Target, HIT domain-containing protein from Ectothiorhodospiraceae: MAVFELDERLEADSVAVGTRDGCLVRLFRDAHYPWLLVIPAMGCFREWWELTPGQRMAVDGVLAECARVLSVLPGVEKTNLATLGNLVPQLHWHVVGRRAGDPAWPGPVWGHGDPQPYAPEEQADLVAHLRHALDLHAVDEAESGYVR
Starting design, a 67-residue minibinder: RLSLVERLLSKKYFKYLLKELKEARKSGDEDKARFYERYLRARREFRRSSRSRRSRSSGGSSRRRRI

This is the structural model for those sequences.
């Protein structure tokens, strides 16, 4: 029986923020942009059309809330929403806060430059803020992301 | 220059959030008002966590044991 398991690259490139409505929400490890990943964990999916209408509605709600929270962060002027999957086929969305003059502006952030890690205390503080602002359930210390 | 977290804690950003909340309440936009109320609550919890980290540096332990 297939059990959801977070792809190791998504796990390596991000830190857990929390969960809601069957989705994992993670902060991508690049301090240039406030950048969230949303991964539906209620099954094993590659493409958004594999989700049922009810599952897509749940994902949509999480994506909208992520975009709204990012939109009011200091300096954010616009949000970008995308799902790609060319390198990591496990279905996931990017929700990215953007502003004029950010490093990739006006282009997409994917493939632009090298990520800049957060300082550890800054990362922890931002994660805690986002978890509360998004009303997420906390993830246990393991960060393994397994949902059984 | 300032990190995102430092800007989240700034007085300038706090005033911005309060202004948005006041405008949402004035216009009767209850969904927007609830959003900013939650966001302000998240910021308040974050500030409490920061204070807690600083206060844990208190020195001596008192011994009442008895326990």
């Amino acid at each position: 029986m297939a059990v959801f398991e977070l792809d190791e690259r998504l796990e390596a490139d991000s830190v857990a923020v929390g969960t809601r409505d069957g989705c994992l929400v993670r902060l991508f490890r690049d301090a240039h942009y406030p950048w969230l990943l949303v991964i539906p964990a209620m099954g094993c999916f590659r493409e958004w059309w594999e989700l049922t209408p009810g599952q897509r509605m749940a994902v949509d709600g999480v994506l909208a809330e992520c975009a709204r929270v990012l939109s009011v962060l200091p300096g954010v002027e616009k949000t970008n929403l995308a799902t790609l999957g060319n390198l990591v086929p496990q279905l996931h969305w990017h929700v990215v806060g953007r502003r004029a003059g950010d490093p990739a502006w006006p282009g997409p952030v994917w493939g632009h430059g090298d990520p800049q890690p957060y300082a550890p205390e800054e990362q922890a503080d931002l994660v805690a803020h986002l978890r509360h602002a998004l009303d997420l359930h906390a993830v246990d210390e393991a960060e393994s992301g397994y949902v059984r | 220059r300032l990190s995102l977290v430092e800007r989240l804690l700034s007085k300038k950003y706090f005033k911005y959030l309060l202004k948005e909340l006041k405008e949402a309440r004035k216009s009767g936009d209850e969904d927007k008002a609830r959003f900013y109320e939650r966001y302000l609550r998240a910021r308040r919890e974050f500030r409490r966590s920061s204070r807690s980290r600083r206060s844990r540096s208190s020195g001596g332990s008192s011994r009442r044991r008895r326990i």

Structures and outcomes alike are computed here: the verdicts rest on predicted interfaces, not on measured affinities.

### Candidate 1: L4F and A42Y

Binder Leu4, on helix 1, packs against the target's Leu73, Pro74 and Leu126. Binder Ala42, on helix 3, sits against target His132 and Ala133. What happens if both take aromatic rings, through the substitutions L4F and A42Y?

Prediction: the pair is predicted to impair binding, so the parent sequence stays as it is. Neither new side chain gets a reliable modelled placement. Both are larger than what they replace, so crowding is a plausible cause, but the two effects cannot be separated.

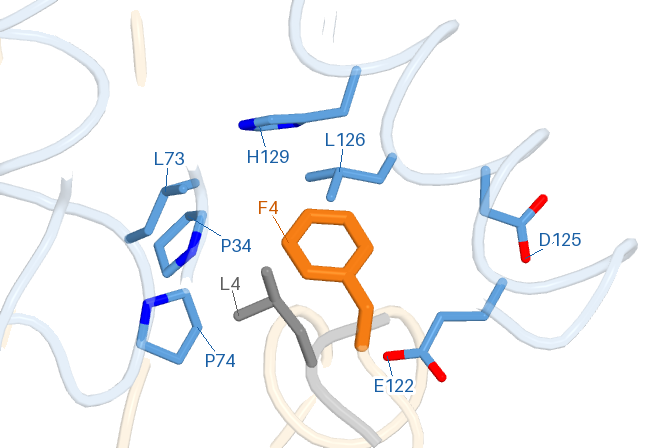
L4F on the binder, with the old side chain in gray, the new one in orange and target residues including Leu73, Pro74 and Leu126 in blue. Throughout, dashed lines are the polar contacts of just the one model drawn; the discussion ignores those that don't recur across predictions.

### Candidate 2: F35M and Y36L

On helix 3, binder Phe35 lies over the target's Arg68, Val69 and Val72, and its neighbor Tyr36 also rests on Val72. Can flexible, non-aromatic side chains do the same work, with F35M and Y36L?

Prediction: this candidate is predicted to bind more weakly, and the parent sequence is kept. The model cannot place either new residue with confidence. Both substitutions keep the surface apolar but remove a ring, which suggests that aromatic character matters somewhere in this pair.

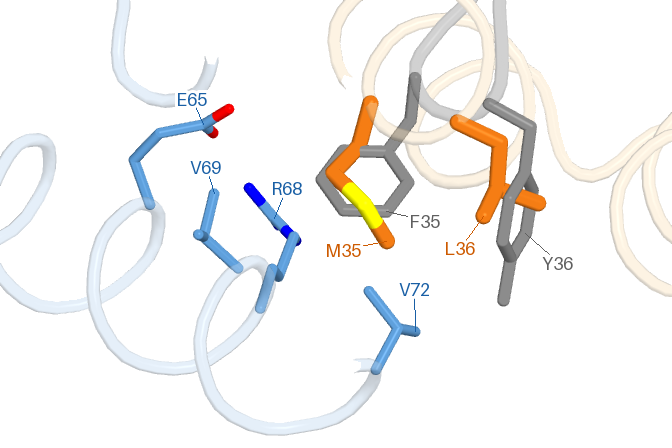
F35M and Y36L on the binder, near target Glu65, Arg68, Val69 and Val72.

### Candidate 3: R38Y

Binder Arg38, on helix 3, forms a salt bridge with target Glu65 and a hydrogen bond to the backbone of target Ala133. Does the interface need that charge, or will R38Y serve?

Prediction: predicted affinity is essentially unchanged, and the parent sequence carries on. Tyr38 bonds instead to the backbone of target His132 and packs on Ala133, while a few contacts elsewhere thin out. The new contacts probably make up for the lost salt bridge.

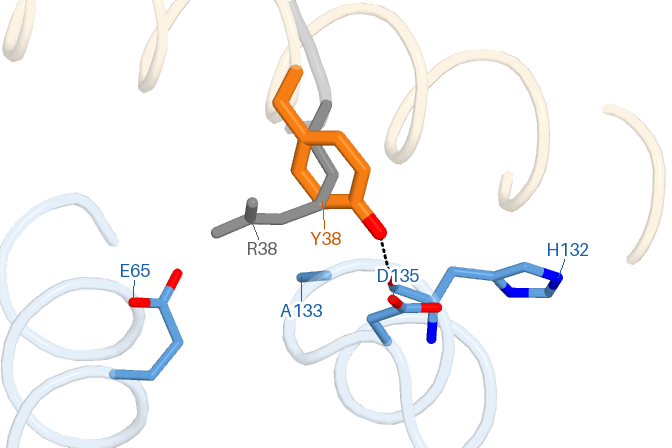
R38Y on the binder, near target Glu65, His132, Ala133 and Asp135.

### Candidate 4: S49R

Binder Ser49, further along helix 3, has no steady contact with the target. What does a long, positively charged side chain do there, through S49R?

Prediction: predicted affinity is much higher, and S49R joins the parent sequence. Arg49 packs on target Ala128, though Leu4 and Val5 lose some contacts. Those contacts alone don't account for so large a gain. A likely contributor is charge, since the target's Glu121, Glu122 and Asp125 make this area acidic.

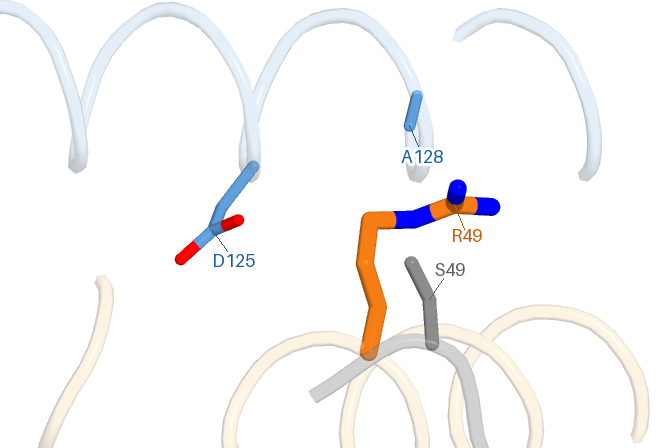
S49R on the binder, near target Asp125 and Ala128.

### Candidate 5: L8M

Binder Leu8, on helix 1, now packs on the target's Pro74 and His129. Is there anything to gain from the longer, more flexible side chain of L8M?

Prediction: L8M is predicted to improve binding and is carried forward. Met8 keeps both contacts and adds target Leu73, while binder Tyr13 gains packing on Leu73 and Val72. The extra reach of methionine over an apolar surface is a reasonable explanation.

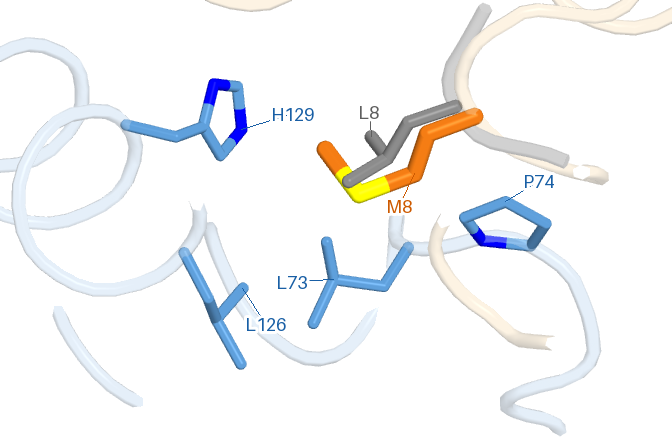
L8M on the binder, near target Leu73, Pro74, Leu126 and His129.

### Candidate 6: F46Y

Binder Phe46, on helix 3, packs on target Asp125 and His129. Does it matter if the ring gains a hydroxyl, as in F46Y?

Prediction: the substitution is predicted to bind far more weakly, and the parent sequence is retained. Tyr46 touches the same two target residues, so the contacts don't explain the size of the loss. The added polar group may simply be poorly accommodated.

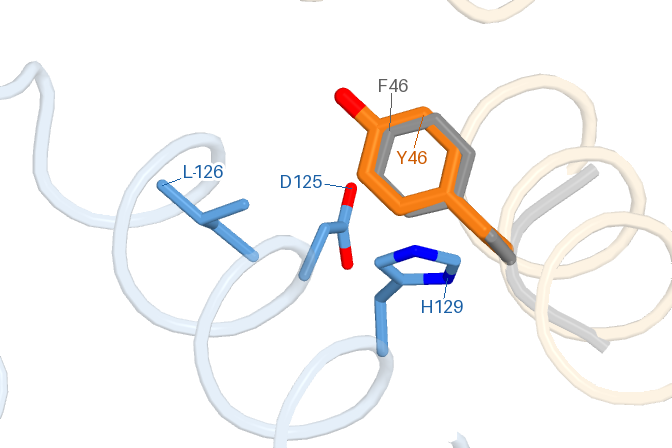
F46Y on the binder, near target Asp125, Leu126 and His129.

### Candidate 7: F35H

Phe35 still covers the target's Arg68, Val69 and Val72. Can a smaller, more polar ring replace it, through F35H alone?

Prediction: F35H is predicted to impair binding severely, and Phe35 remains in the parent sequence. No dependable position emerges for His35. Histidine is aromatic too, so a ring by itself is not enough; its polarity probably suits the two valines badly.

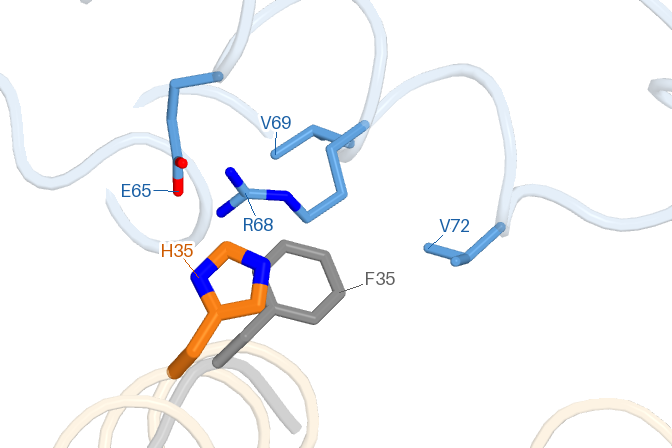
F35H on the binder, near target Glu65, Arg68, Val69 and Val72.

### Candidate 8: L4T, V5I, R38H and Y39W

Four substitutions arrive together. On helix 1, Leu4 packs on target Leu73, Pro74 and Leu126, and Val5 on Glu122. On helix 3, Arg38 pairs with Glu65 and bonds to the Ala133 backbone, while Tyr39 packs on Val72, His129 and Ala133 and hydrogen-bonds to His129. Can L4T, V5I, R38H and Y39W replace them all?

Prediction: predicted affinity is far lower, and none of the four is adopted. The modelled pose is unreliable at every changed position. L4T puts a shorter, more polar side chain on an apolar patch, which may contribute, but the blame cannot be divided.

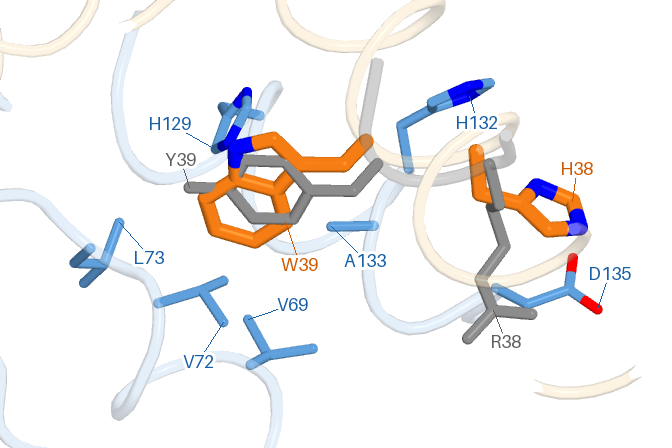
Y39W and R38H on the binder, near target residues including Val72, His129 and Ala133.

### Candidate 9: R38A

Arg38 bridges to target Glu65 and bonds to the Ala133 backbone, but it also lies close to target Arg68, a like charge. What if the side chain is all but removed, with R38A?

Prediction: binding is predicted to stay about level, and the parent sequence keeps Arg38. Ala38 makes no steady contact, although Met8 gains packing on target Leu126. Perhaps the salt bridge's benefit is largely offset by the nearby like charge.

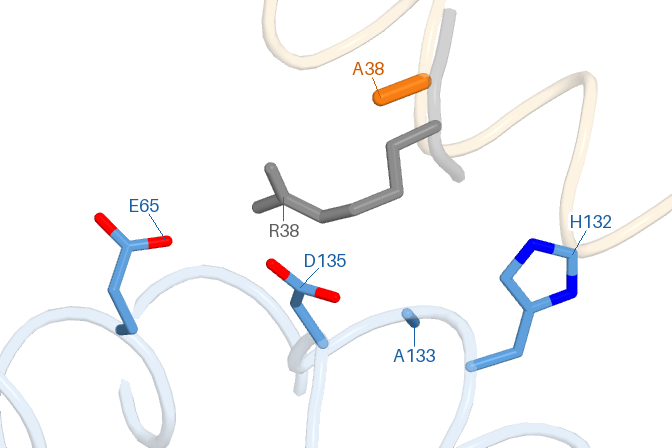
R38A on the binder, near target Glu65, His132, Ala133 and Asp135.

### Candidate 10: R7M and R43L

Binder Arg7, on helix 1, packs on target Pro74; Arg43, on helix 3, only grazes His129. Are two apolar side chains better here, through R7M and R43L?

Prediction: together they are predicted to bind more tightly, and both enter the parent sequence. Met7 still packs on Pro74, and Leu43 now packs on His129. Arg49 shifts its packing from Ala128 to Asp125. Apolar side chains plausibly suit these contacts better than charged ones, though the pair's effects are not separated.

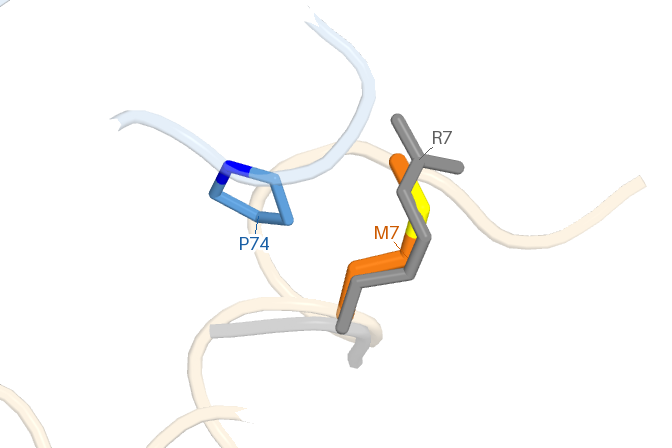
R7M on the binder, beside target Pro74.

### Candidate 11: M8Q and E45Y

Met8 packs on the target's Leu73, Pro74 and His129, and binder Glu45, on helix 3, makes only slight contact with His132. How does the interface take a polar residue at one site and a ring at the other, with M8Q and E45Y?

Prediction: the candidate is predicted to bind much more weakly, leaving the parent sequence unchanged. Neither new residue can be placed with any certainty. Gln8 would set a polar amide against leucine and proline, a likely handicap, but E45Y may share the fault.

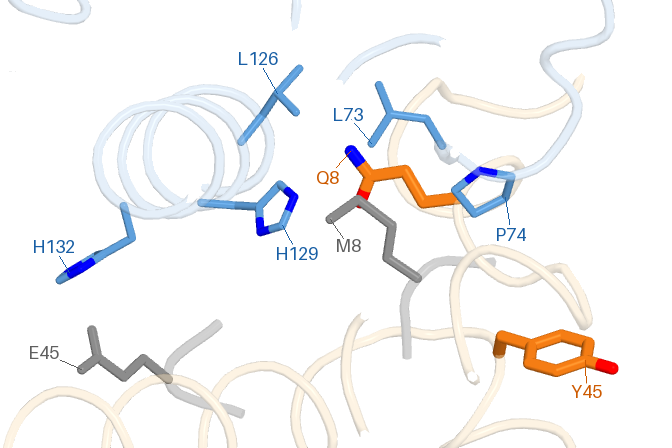
M8Q and E45Y on the binder, near target Leu73, Pro74, Leu126, His129 and His132.

### Candidate 12: Y36F, Y39Q, S50V and S58T

Tyr36 packs on target Val72. Tyr39 packs on Val69, Val72, His129 and Ala133 and hydrogen-bonds to His129. Ser50 skims Asp125, and Ser58 has no steady contact; all four lie on helix 3. What do Y36F, Y39Q, S50V and S58T do together?

Prediction: the set is predicted to improve binding, and all four are carried forward. Phe36 still packs on Val72, and Val50 now packs on Asp125. Gln39 keeps only Ala133, packing on it and bonding to its backbone, while Thr58 remains without contact. Losing a hydroxyl beside Val72 may help, but no single substitution can claim the gain.

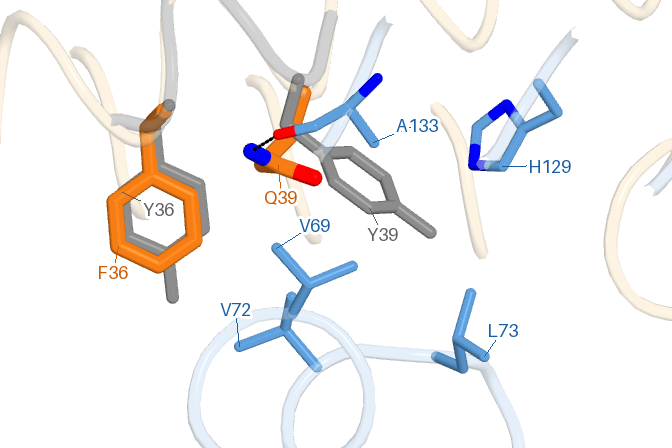
Y39Q and Y36F on the binder, near target Val69, Val72, Leu73, His129 and Ala133.

### Candidate 13: F35M, R38Y, R41M and L43F

Phe35 now packs on target Glu65 as well as Arg68, Val69 and Val72. Arg38 holds Glu65 and the Ala133 backbone, and Arg41 and Leu43 lightly touch His132 and His129. Can this stretch of helix 3 be recast with F35M, R38Y, R41M and L43F?

Prediction: predicted affinity drops sharply, and the parent sequence stands. None of the four has a trustworthy modelled position. R38Y alone was close to neutral in an earlier parent, so the loss of Phe35's ring is a likelier contributor, though not an isolated one.

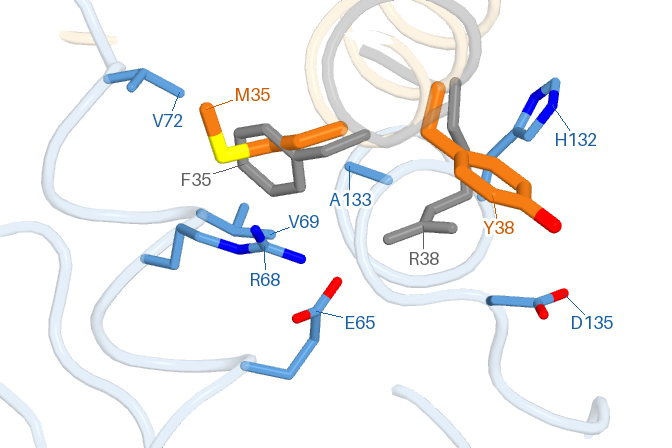
R38Y and F35M, laid onto the earlier design's pose, near target residues including Glu65, Val69, Val72 and Ala133.

### Candidate 14: R41D

Arg41 only brushes target His132. Does reversing its charge, with R41D, make a difference?

Prediction: hardly any change in binding is predicted, and Arg41 stays. Asp41 brushes His132 just as lightly. Nearby, Glu45 gains a hydrogen bond to His132 while Arg38 loses its bond to the Ala133 backbone, so gains and losses may cancel.

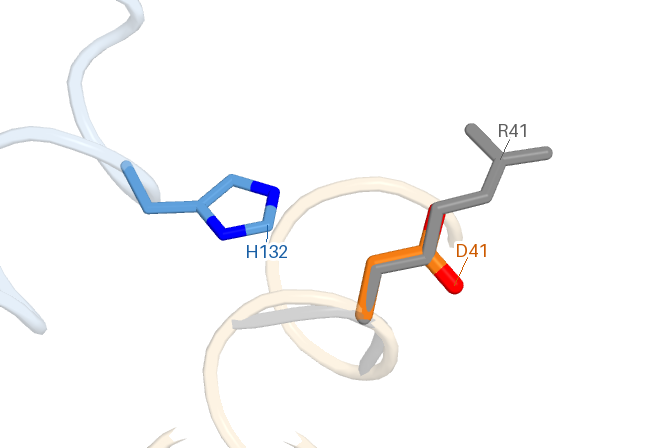
R41D on the binder, beside target His132.

### Candidate 15: L17Y, F35Y, Q39V and R49N

Leu17, on helix 2, barely meets target Val72. On helix 3, Phe35 covers Glu65, Arg68, Val69 and Val72, Gln39 holds Ala133, and Arg49 packs on Asp125. What follows from L17Y, F35Y, Q39V and R49N?

Prediction: this candidate is predicted to impair binding heavily, and the parent sequence is unchanged. Tyr17 packs on Val72 and bonds to its backbone, and Tyr35 bonds to the backbones of Arg68 and Val69. Yet Val39 and Asn49 make only faint contact, and the salt bridge between binder Asp31 and target Arg68 disappears. New hydrogen bonds apparently don't repay these losses.

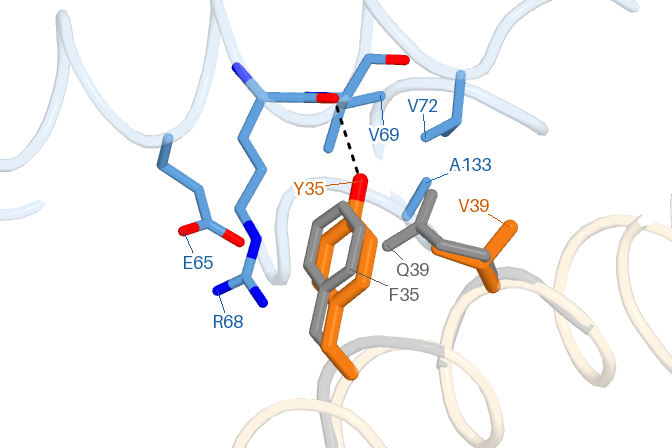
F35Y and Q39V on the binder, near target Glu65, Arg68, Val69, Val72 and Ala133.

### Candidate 16: M8V and A42Y

Met8 packs on target Leu73, Pro74 and His129. Ala42 packs on His132 and Ala133, and its backbone hydrogen-bonds to His129. Can the interface absorb a shorter residue and a much larger one, through M8V and A42Y?

Prediction: the two are predicted to bind far more weakly, and neither is kept. Val8 retains only His129 and Tyr42 only His132. The whole pose shifts, and Leu4 and Tyr13 lose contacts too. Lost reach at 8 and excess bulk at 42 are both plausible causes.

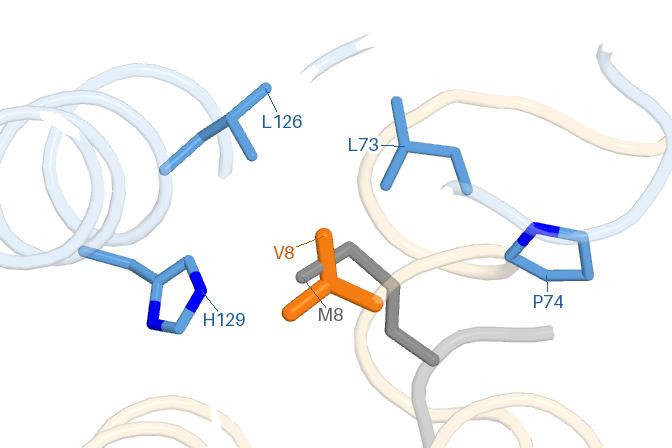
M8V on the binder, near target Leu73, Pro74, Leu126 and His129.

### The overall best

The best design is the parent sequence as it stands after Candidate 12, predicted to bind far more tightly than the starting design: RLSLVEMMLSKKYFKYLLKELKEARKSGDEDKARFFERQLRALREFRRRVRSRRSRSTGGSSRRRRI

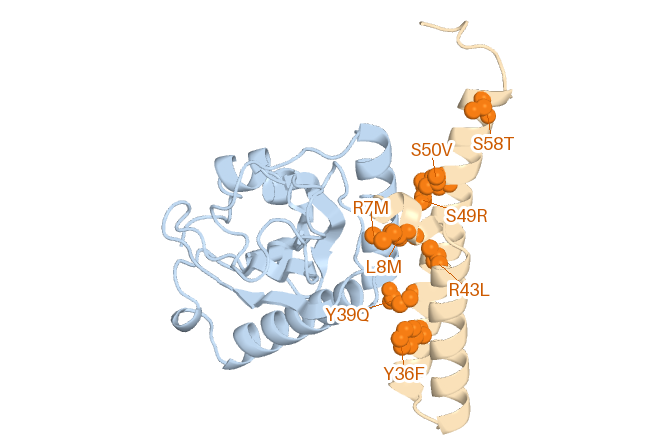
The whole final complex, with the target in pale blue, the binder in pale orange and the side chains that differ from the start as orange spheres.

### What this target wants from a binder

The predictions favor an apolar helix 1 against target Leu73, Pro74 and Leu126. Methionine at 8 is the best-supported choice there; leucine at 4 and methionine at 7 fit the same pattern, but were tested only alongside other changes. Polar or shortened side chains at 4 and 8 appear only in candidates that lose.

On helix 3, phenylalanine is favored at 35, over Val69 and Val72, and at 46, beside Asp125 and His129. Histidine at 35 and tyrosine at 46 each do serious harm alone. Small alanine is the safer choice at 42, since both candidates with tyrosine there lose, though never by that change alone.

Near acidic Asp125, arginine at 49 brings a large predicted gain on its own. Positive charge is not useful everywhere, however: the arginines at 7 and 43 give way to apolar residues in a candidate that improves. Positions 38 and 41 are tolerant when changed singly, so the salt bridge to Glu65 looks dispensable. Glutamine at 39 belongs to a winning set, but its own contribution remains unknown.